# Designing a minibinder for the sheet edge of a 5'-nucleotidase

An exposed beta strand poses a particular chemical problem. Its backbone offers hydrogen bonds, but water can make those too, so a binder has to give the surrounding side chains some reason to prefer its company. That was the problem on this 5'-nucleotidase from Actinomycetota, where the site combined strands, loops and neighbouring helices.

The target sequence, possibly one domain of the enzyme, was: MDRAWSVSGPPGLCVIYSRLGLFGDPFDLVVAGINPGMNVGRSVYHSGTVGAALTARNGKITGIAVSQAVTGWGIEGQGADEVLVNQRWSTAATVAHAVVAGVLASPPATPSVLNVNVPNLEMREIQGWRHTVTGSAPPRSLTTAGLVPKEGHAGTYRVEMDWGEAGDLPPETDGGAVMAGYVSLSWLNRLHEEPPPEGDPAADGLARLLG

The starting minibinder, 72 residues long, was: MIRELPPDHPIARAEPGAERLARRLDETDPPDTLPAFVPEVGGRRVAVVGPARSSRDRVRAAALAEDLARLA

Computed backbone of the complex, before any changes:
Amino acid sequence: MDRAWSVSGPPGLCVIYSRLGLFGDPFDLVVAGINPGMNVGRSVYHSGTVGAALTARNGKITGIAVSQAVTGWGIEGQGADEVLVNQRWSTAATVAHAVVAGVLASPPATPSVLNVNVPNLEMREIQGWRHTVTGSAPPRSLTTAGLVPKEGHAGTYRVEMDWGEAGDLPPETDGGAVMAGYVSLSWLNRLHEEPPPEGDPAADGLARLLG
Amino acid sequence: MIRELPPDHPIARAEPGAERLARRLDETDPPDTLPAFVPEVGGRRVAVVGPARSSRDRVRAAALAEDLARLA
Repeated sequence: MDRAWSVSGPPGLCVIYSRLGLFGDPFDLVVAGINPGMNVGRSVYHSGTVGAALTARNGKITGIAVSQAVTGWGIEGQGADEVLVNQRWSTAATVAHAVVAGVLASPPATPSVLNVNVPNLEMREIQGWRHTVTGSAPPRSLTTAGLVPKEGHAGTYRVEMDWGEAGDLPPETDGGAVMAGYVSLSWLNRLHEEPPPEGDPAADGLARLLG
Repeated sequence: MIRELPPDHPIARAEPGAERLARRLDETDPPDTLPAFVPEVGGRRVAVVGPARSSRDRVRAAALAEDLARLA
């Protein structure tokens, strides 16, 4: 490894700094990872890992986000370090190596974003890979949360979460593929606007305000 | 804030045994920032960006960067 840097801020800021030349000449590819926990379905909106890849494309550089499913308790994508021991991180690294090799050998014609999700399995247990869509259903059903009073701090609470069981996800979705033991490859576009809801209620509010 | 890590820094060396390295980093240099690594991969410049703030996330990003640097 030639050079390494430490940057204050979110992963996207590291990418912005790299594009501006702070780490030397411009890059051909940005890889963000390995994230502890899947970034599938609607959780991509909350992902710094996916955000870094999207930021790379905004700077006309292909970005690859790499995440691995984990076991043990904790918040998905943010488990406690003690709980995340004995995960199969080398599998995700090996998968990322193969993906990067392919992308460098045949770069996309236009800057693109690839979201890679890898099962928490030994490499020999990986069933294959699939091109997937971003799922709409959560990977765990019936997740609940409660407030636990924080000792010595009136009106302050800790959030205690009870993670539901993994649900049946469609096999063509990112989460469904990973739960079936497949590497999930989702090529993403940026979020696009939709037509206003019927009546355009935000504009109605502004019309009343501004006259 | 940007700081270049010295070559002997545990993250820059990408030591084997991710769990052992994470424990050592927690004991010696628990940084509050995200790592960025710049391996050359097959004559191409690749930036590897860590996803989170823990020492183990830095180790995972460093291990990925070292593995990618072996691409011909």

All the structures and binding effects here were computed, and only experiments could confirm them. At each step, a script made substitutions in the parent sequence, meaning the best binder found up to that point.

## The second strand and its surroundings

We began with A36F, and predicted binding was stronger. The binder's Ala36 had offered only a backbone hydrogen bond to the target's Trp5. Phenylalanine kept that bond and laid its ring against the target's Trp5, Cys14, Phe23 and Phe27, probably covering a hydrophobic patch that a methyl group could not reach. This became the parent sequence.

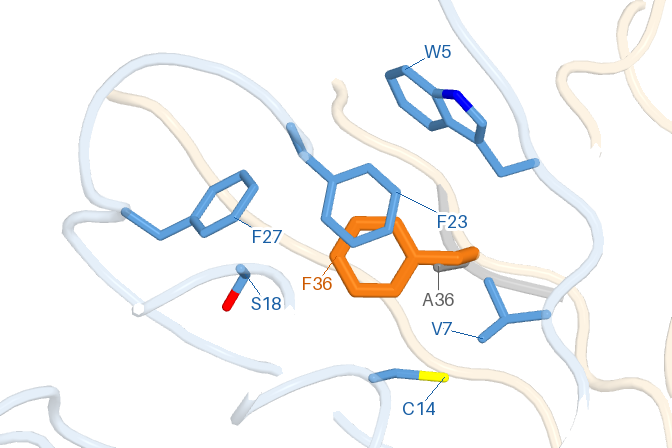
A36F beside the target's Trp5, Cys14, Phe23 and Phe27, with the old side chain gray, the new one orange and target residues blue. Only one of the repeated predictions is pictured each time, with dashes for its possible hydrogen bonds; only those that persist from model to model count as bonds in the text.

With G42R+E66R, computed binding went up, and both substitutions were kept. In a binder loop where glycine had made no steady contact, Arg42 hydrogen-bonded to the backbone of the target's Ala101. Arg66, on the second helix, gave up a marginal contact with the target's Met1. The new bond was a plausible contributor, although the binder's Arg44 lost its own bond to the target's Leu104, and neither substitution was tested alone.

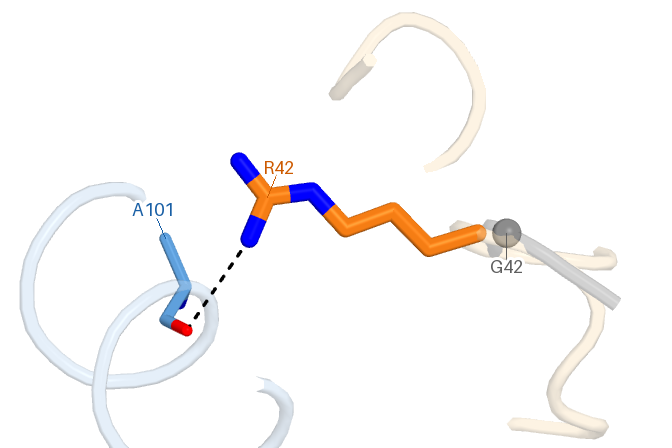
G42R and the target's Ala101.

L34F left predicted binding about the same. On the binder's second strand, leucine had lain against the target's Pro10, Pro11 and Cys14. The ring exchanged Cys14 for Gly9 and preserved the backbone bond to the target's Val7. One hydrophobic fit seemed as good as the other, and the parent sequence stood.

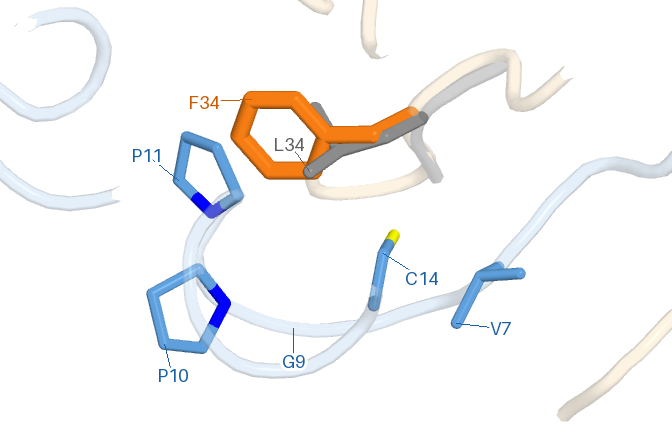
L34F among the target's Val7, Gly9, Pro10, Pro11 and Cys14.

I2N+L34D+R58I scored far below the parent sequence. Asn2, on the binder's first strand, left the target's aromatic Trp5, Tyr17 and Phe23 for Val7 and the backbone of Ser8. Asp34 retained its backbone bond but lost leucine's side-chain packing, while Ile58 dropped a faint contact with the target's Ser6. Putting polar groups in two hydrophobic positions was the likely cost, though their shares could not be separated.

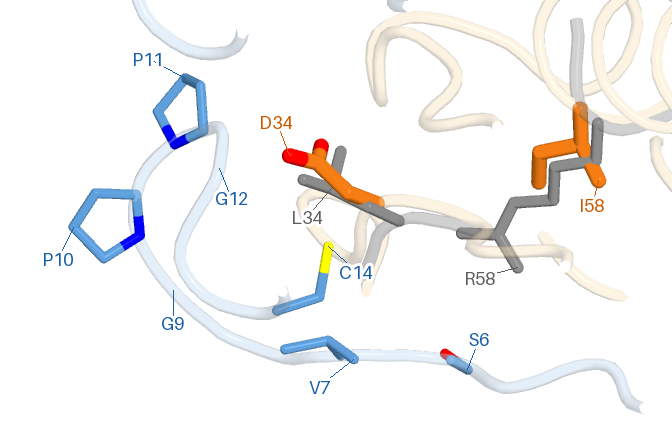
L34D and R58I with the target's Ser6, Val7, Pro10, Pro11 and Cys14.

A12L+L34F was predicted to strengthen binding and was carried forward. Phe34 again sat against the target's Gly9, Pro10 and Pro11. Leu12, in a binder loop, grazed the target's Met1 as well as Ala4, and the binder's Phe37 gained contact with that methionine. Since L34F alone had been neutral, the gain pointed to Leu12, by itself or together with the ring.

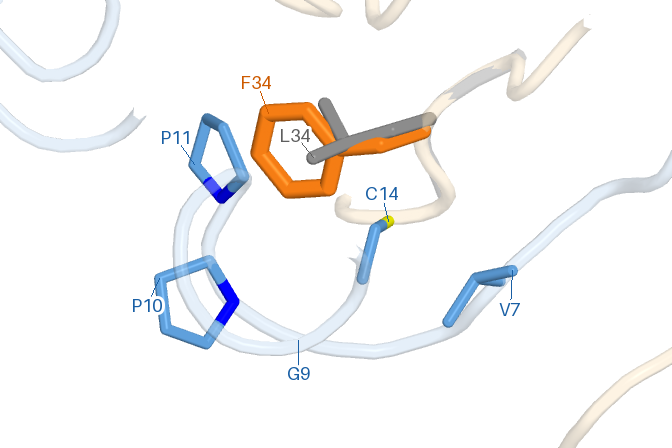
L34F with the target's Val7, Gly9, Pro10, Pro11 and Cys14.

For F34R+F36S+S54D, predicted binding was weaker. Without their rings, binder positions 34 and 36 lost both their packing and their backbone bonds to the target's Val7 and Trp5. Meanwhile, the binder's Ser54 had been hydrogen-bonding to the target's Asp81, and aspartate put a like charge there. Lost strand pairing and repulsion could both have contributed.

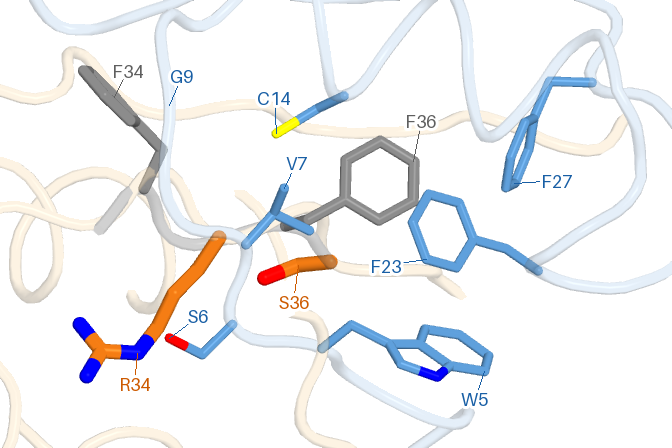
F34R and F36S near the target's Trp5, Val7, Gly9, Cys14, Phe23 and Phe27.

## The third strand and the neighbouring sheet

V38F+V46I+V49Y made the design less likely to bind, by the model. Phe38, just past the second strand, reached the target's Phe23 but lost the backbone bond to its Arg3. On the third strand, Ile46 added the target's Leu104, and Tyr49 traded the target's Cys14 for Ala32 and Ala52. The binder's Phe34 also came away from its proline contacts, suggesting that the added bulk had disturbed the neighbouring fit.

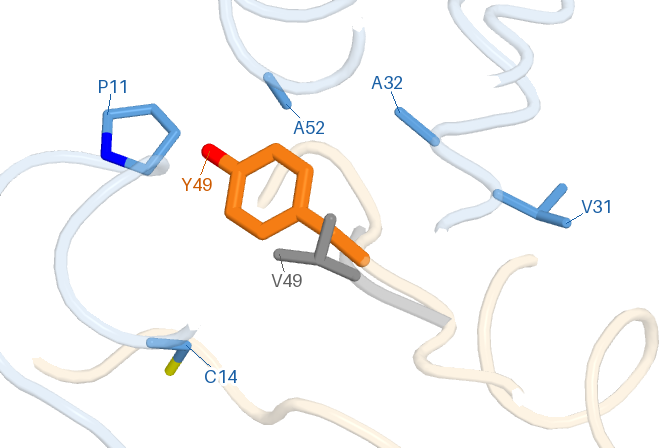
V49Y with the target's Pro11, Cys14, Val31, Ala32 and Ala52.

Computed binding fell sharply with A47Y+A61R. The binder's Ala47 had touched the target's Phe27 while pairing through its backbone with Leu29 and Val31, and Ala61, on the second helix, had just brushed the target's Gly33. The variant could not be placed on the target with confidence, so its contacts could not be interpreted. Crowding by either large side chain was a reasonable guess.

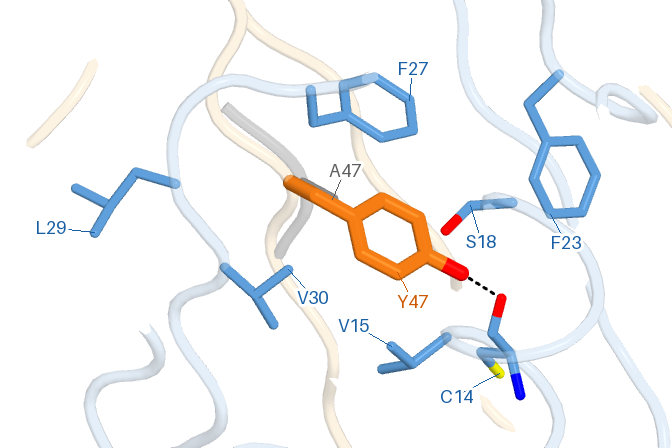
A47Y with the target's Cys14, Val15, Ser18, Phe23, Phe27, Leu29 and Val30.

F36W+A47L scored level with the parent sequence and was not kept. Leu47 held its backbone bonds and added the target's Val15 and Val30, so this position had some room. Trp36, however, left the hydrophobic patch for the target's Ala4 and lost its bond to Trp5, and the binder's Phe34 lost its bond to the target's Val7. These losses may have been offset by Leu47 and by new contacts from the binder's Asp32.

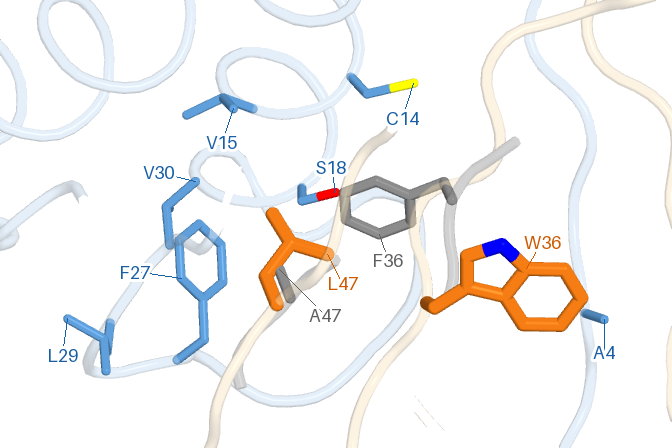
F36W and A47L near the target's Ala4, Cys14, Val15, Phe27 and Val30.

## The second helix and the first strand

E4R+R56A made no appreciable difference to predicted binding, and the parent sequence stayed. On the binder's first strand, position 4 lost its salt bridge to the target's Arg3 but still rested on Trp5. On the helix, Ala56 gave up the salt bridge to the target's Asp81. Exposed ion pairs compete with water, which may explain why these seemed to be worth so little.

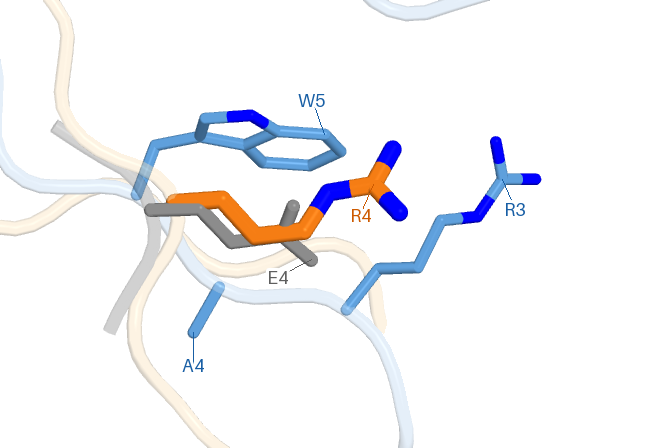
E4R beside the target's Arg3, Ala4 and Trp5.

Predicted binding was much weaker for L12E+D57S+L64S. Glu12 kept only a faint touch on the target's Met1, and Ser57 swapped the target's Pro36 for a hydrogen bond to Asp81. The binder's Leu64 had lightly touched the target's Val31, Gly33, Ile34 and Ala96, whereas serine met only Ile34. Removing the leucines may have cost hydrophobic cover or loosened the binder's own fold, but the contacts did not settle it.

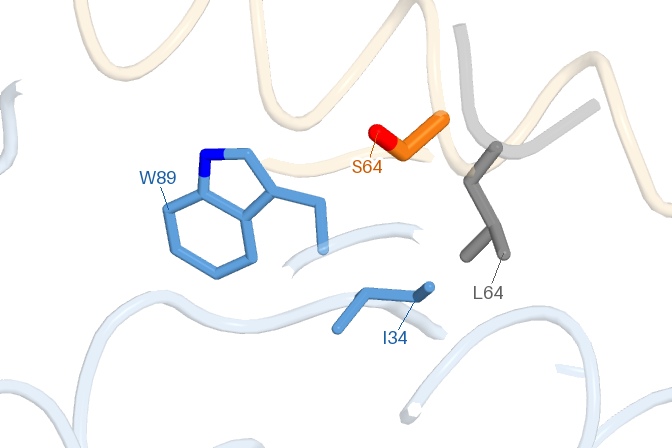
L64S with the target's Ile34 and Trp89, the old binder laid onto the new pose.

F37Y+V49I+V59I scored above the parent sequence and replaced it. Tyr37 stayed on the target's Ala4 but left Met1, Ile49 kept valine's contacts with the target's Pro11 and Cys14, and Ile59, on the helix, had no steady target partner. Elsewhere, the binder's Arg45 gained a backbone bond to the target's Leu29, and its Arg53 a salt bridge to the target's Asp81. The substituted residues' own contacts did not explain the gain.

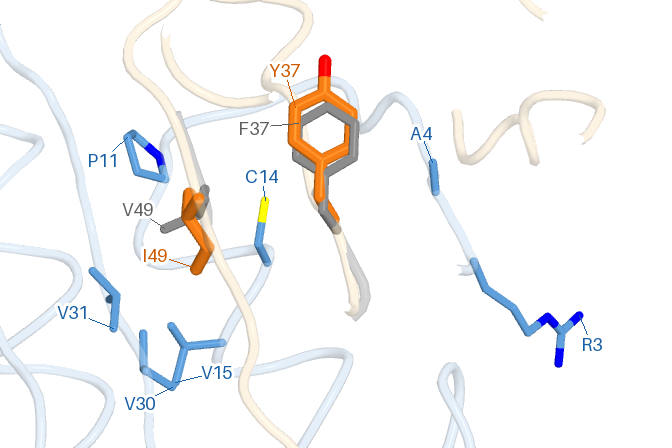
F37Y and V49I with the target's Arg3, Ala4, Pro11, Cys14 and Val31.

Computed binding went down with I2V+E4S. The binder's Val2 met the same target rings as isoleucine, Trp5, Tyr17 and Phe23, while Ser4 stayed on Trp5 without the salt bridge. Because that bridge had been lost earlier with no net penalty, the likelier explanation was that shorter side chains covered the aromatic surface less well.

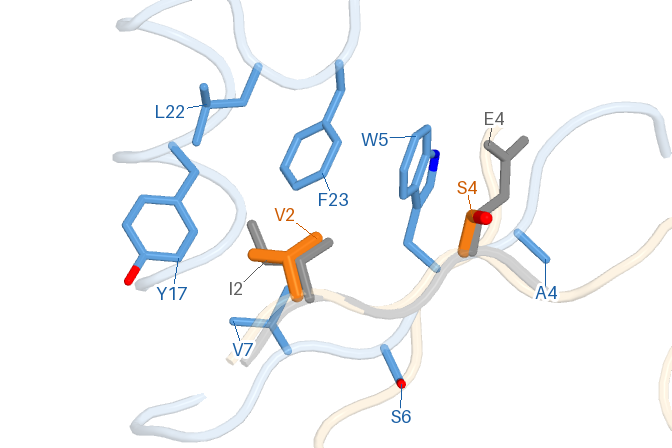
I2V and E4S with the target's Trp5, Tyr17, Leu22 and Phe23.

## The loops and the helix face

D32G+L64E was predicted to weaken binding greatly. Gly32 kept the binder loop's backbone bond to the target's Gly9, but Glu64 lost all of leucine's light contacts. The binder shifted, and its Val38 and Arg45 lost backbone bonds to the target's Arg3 and Leu29, respectively. A charge facing a nonpolar surface would fit this result and the earlier one with serine, although glycine's flexibility could also have mattered.

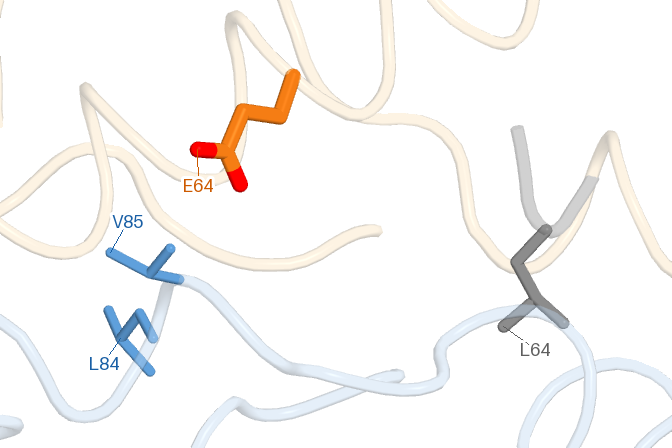
L64E with the target's Leu84 and Val85, the old binder laid onto the new pose.

L12F+V38A+V41A made the design more likely to bind, by the model, and all three substitutions were kept. Where leucine had rested on the target's Ala4, Phe12 spread along its Met1, Asp2, Arg3 and Ala4. Ala38 gave up the target's Trp5 but retained Phe27 and the backbone bond to Arg3, while Ala41 only grazed the target's Leu104. The broader ring contact was an appealing explanation, though the smaller loop residues might also have let the binder settle.

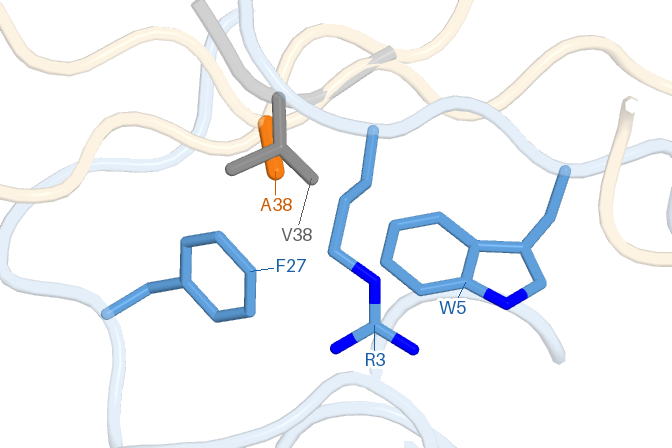
V38A with the target's Arg3, Trp5 and Phe27.

## What this target wants from a binder

That variant was the best overall. It scored far above the starting design, with a confidently predicted interface.

Its sequence was: MIRELPPDHPIFRAEPGAERLARRLDETDPPDTFPFYAPEARGRRVAVIGPARSSRDRIRAAALARDLARLA

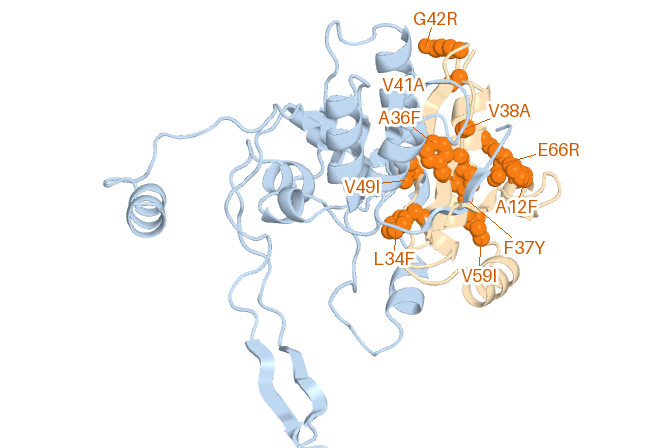
The final complex, with the target pale blue, the binder pale orange and side chains that differ from the start as orange spheres.

The predictions favored backbone pairing backed by fitted hydrophobic side chains. The binder's first two strands paired with the target's stretch from Arg3 to Gly9, and its third with the stretch from Asp28 to Gly33. The clearest single gain was the binder's Phe36, on the target's Trp5, Cys14, Phe23 and Phe27. Less directly, the models favored isoleucine at binder position 2, leucine or phenylalanine at 34, a large hydrophobic residue at 12 and leucine at 64.

They also favored restraint in size: alanine or valine at binder position 38, alanine or perhaps leucine at 47, and valine or isoleucine at 49. The salt bridges from positions 4 and 56 appeared dispensable, and Arg42's hydrogen bond did not persist in the final model.

The changes to avoid, all judged from combined substitutions, were polar or charged residues at binder positions 2, 34, 36 and 64, large rings at 38, 47 and 49, and an added negative charge beside the target's Asp81.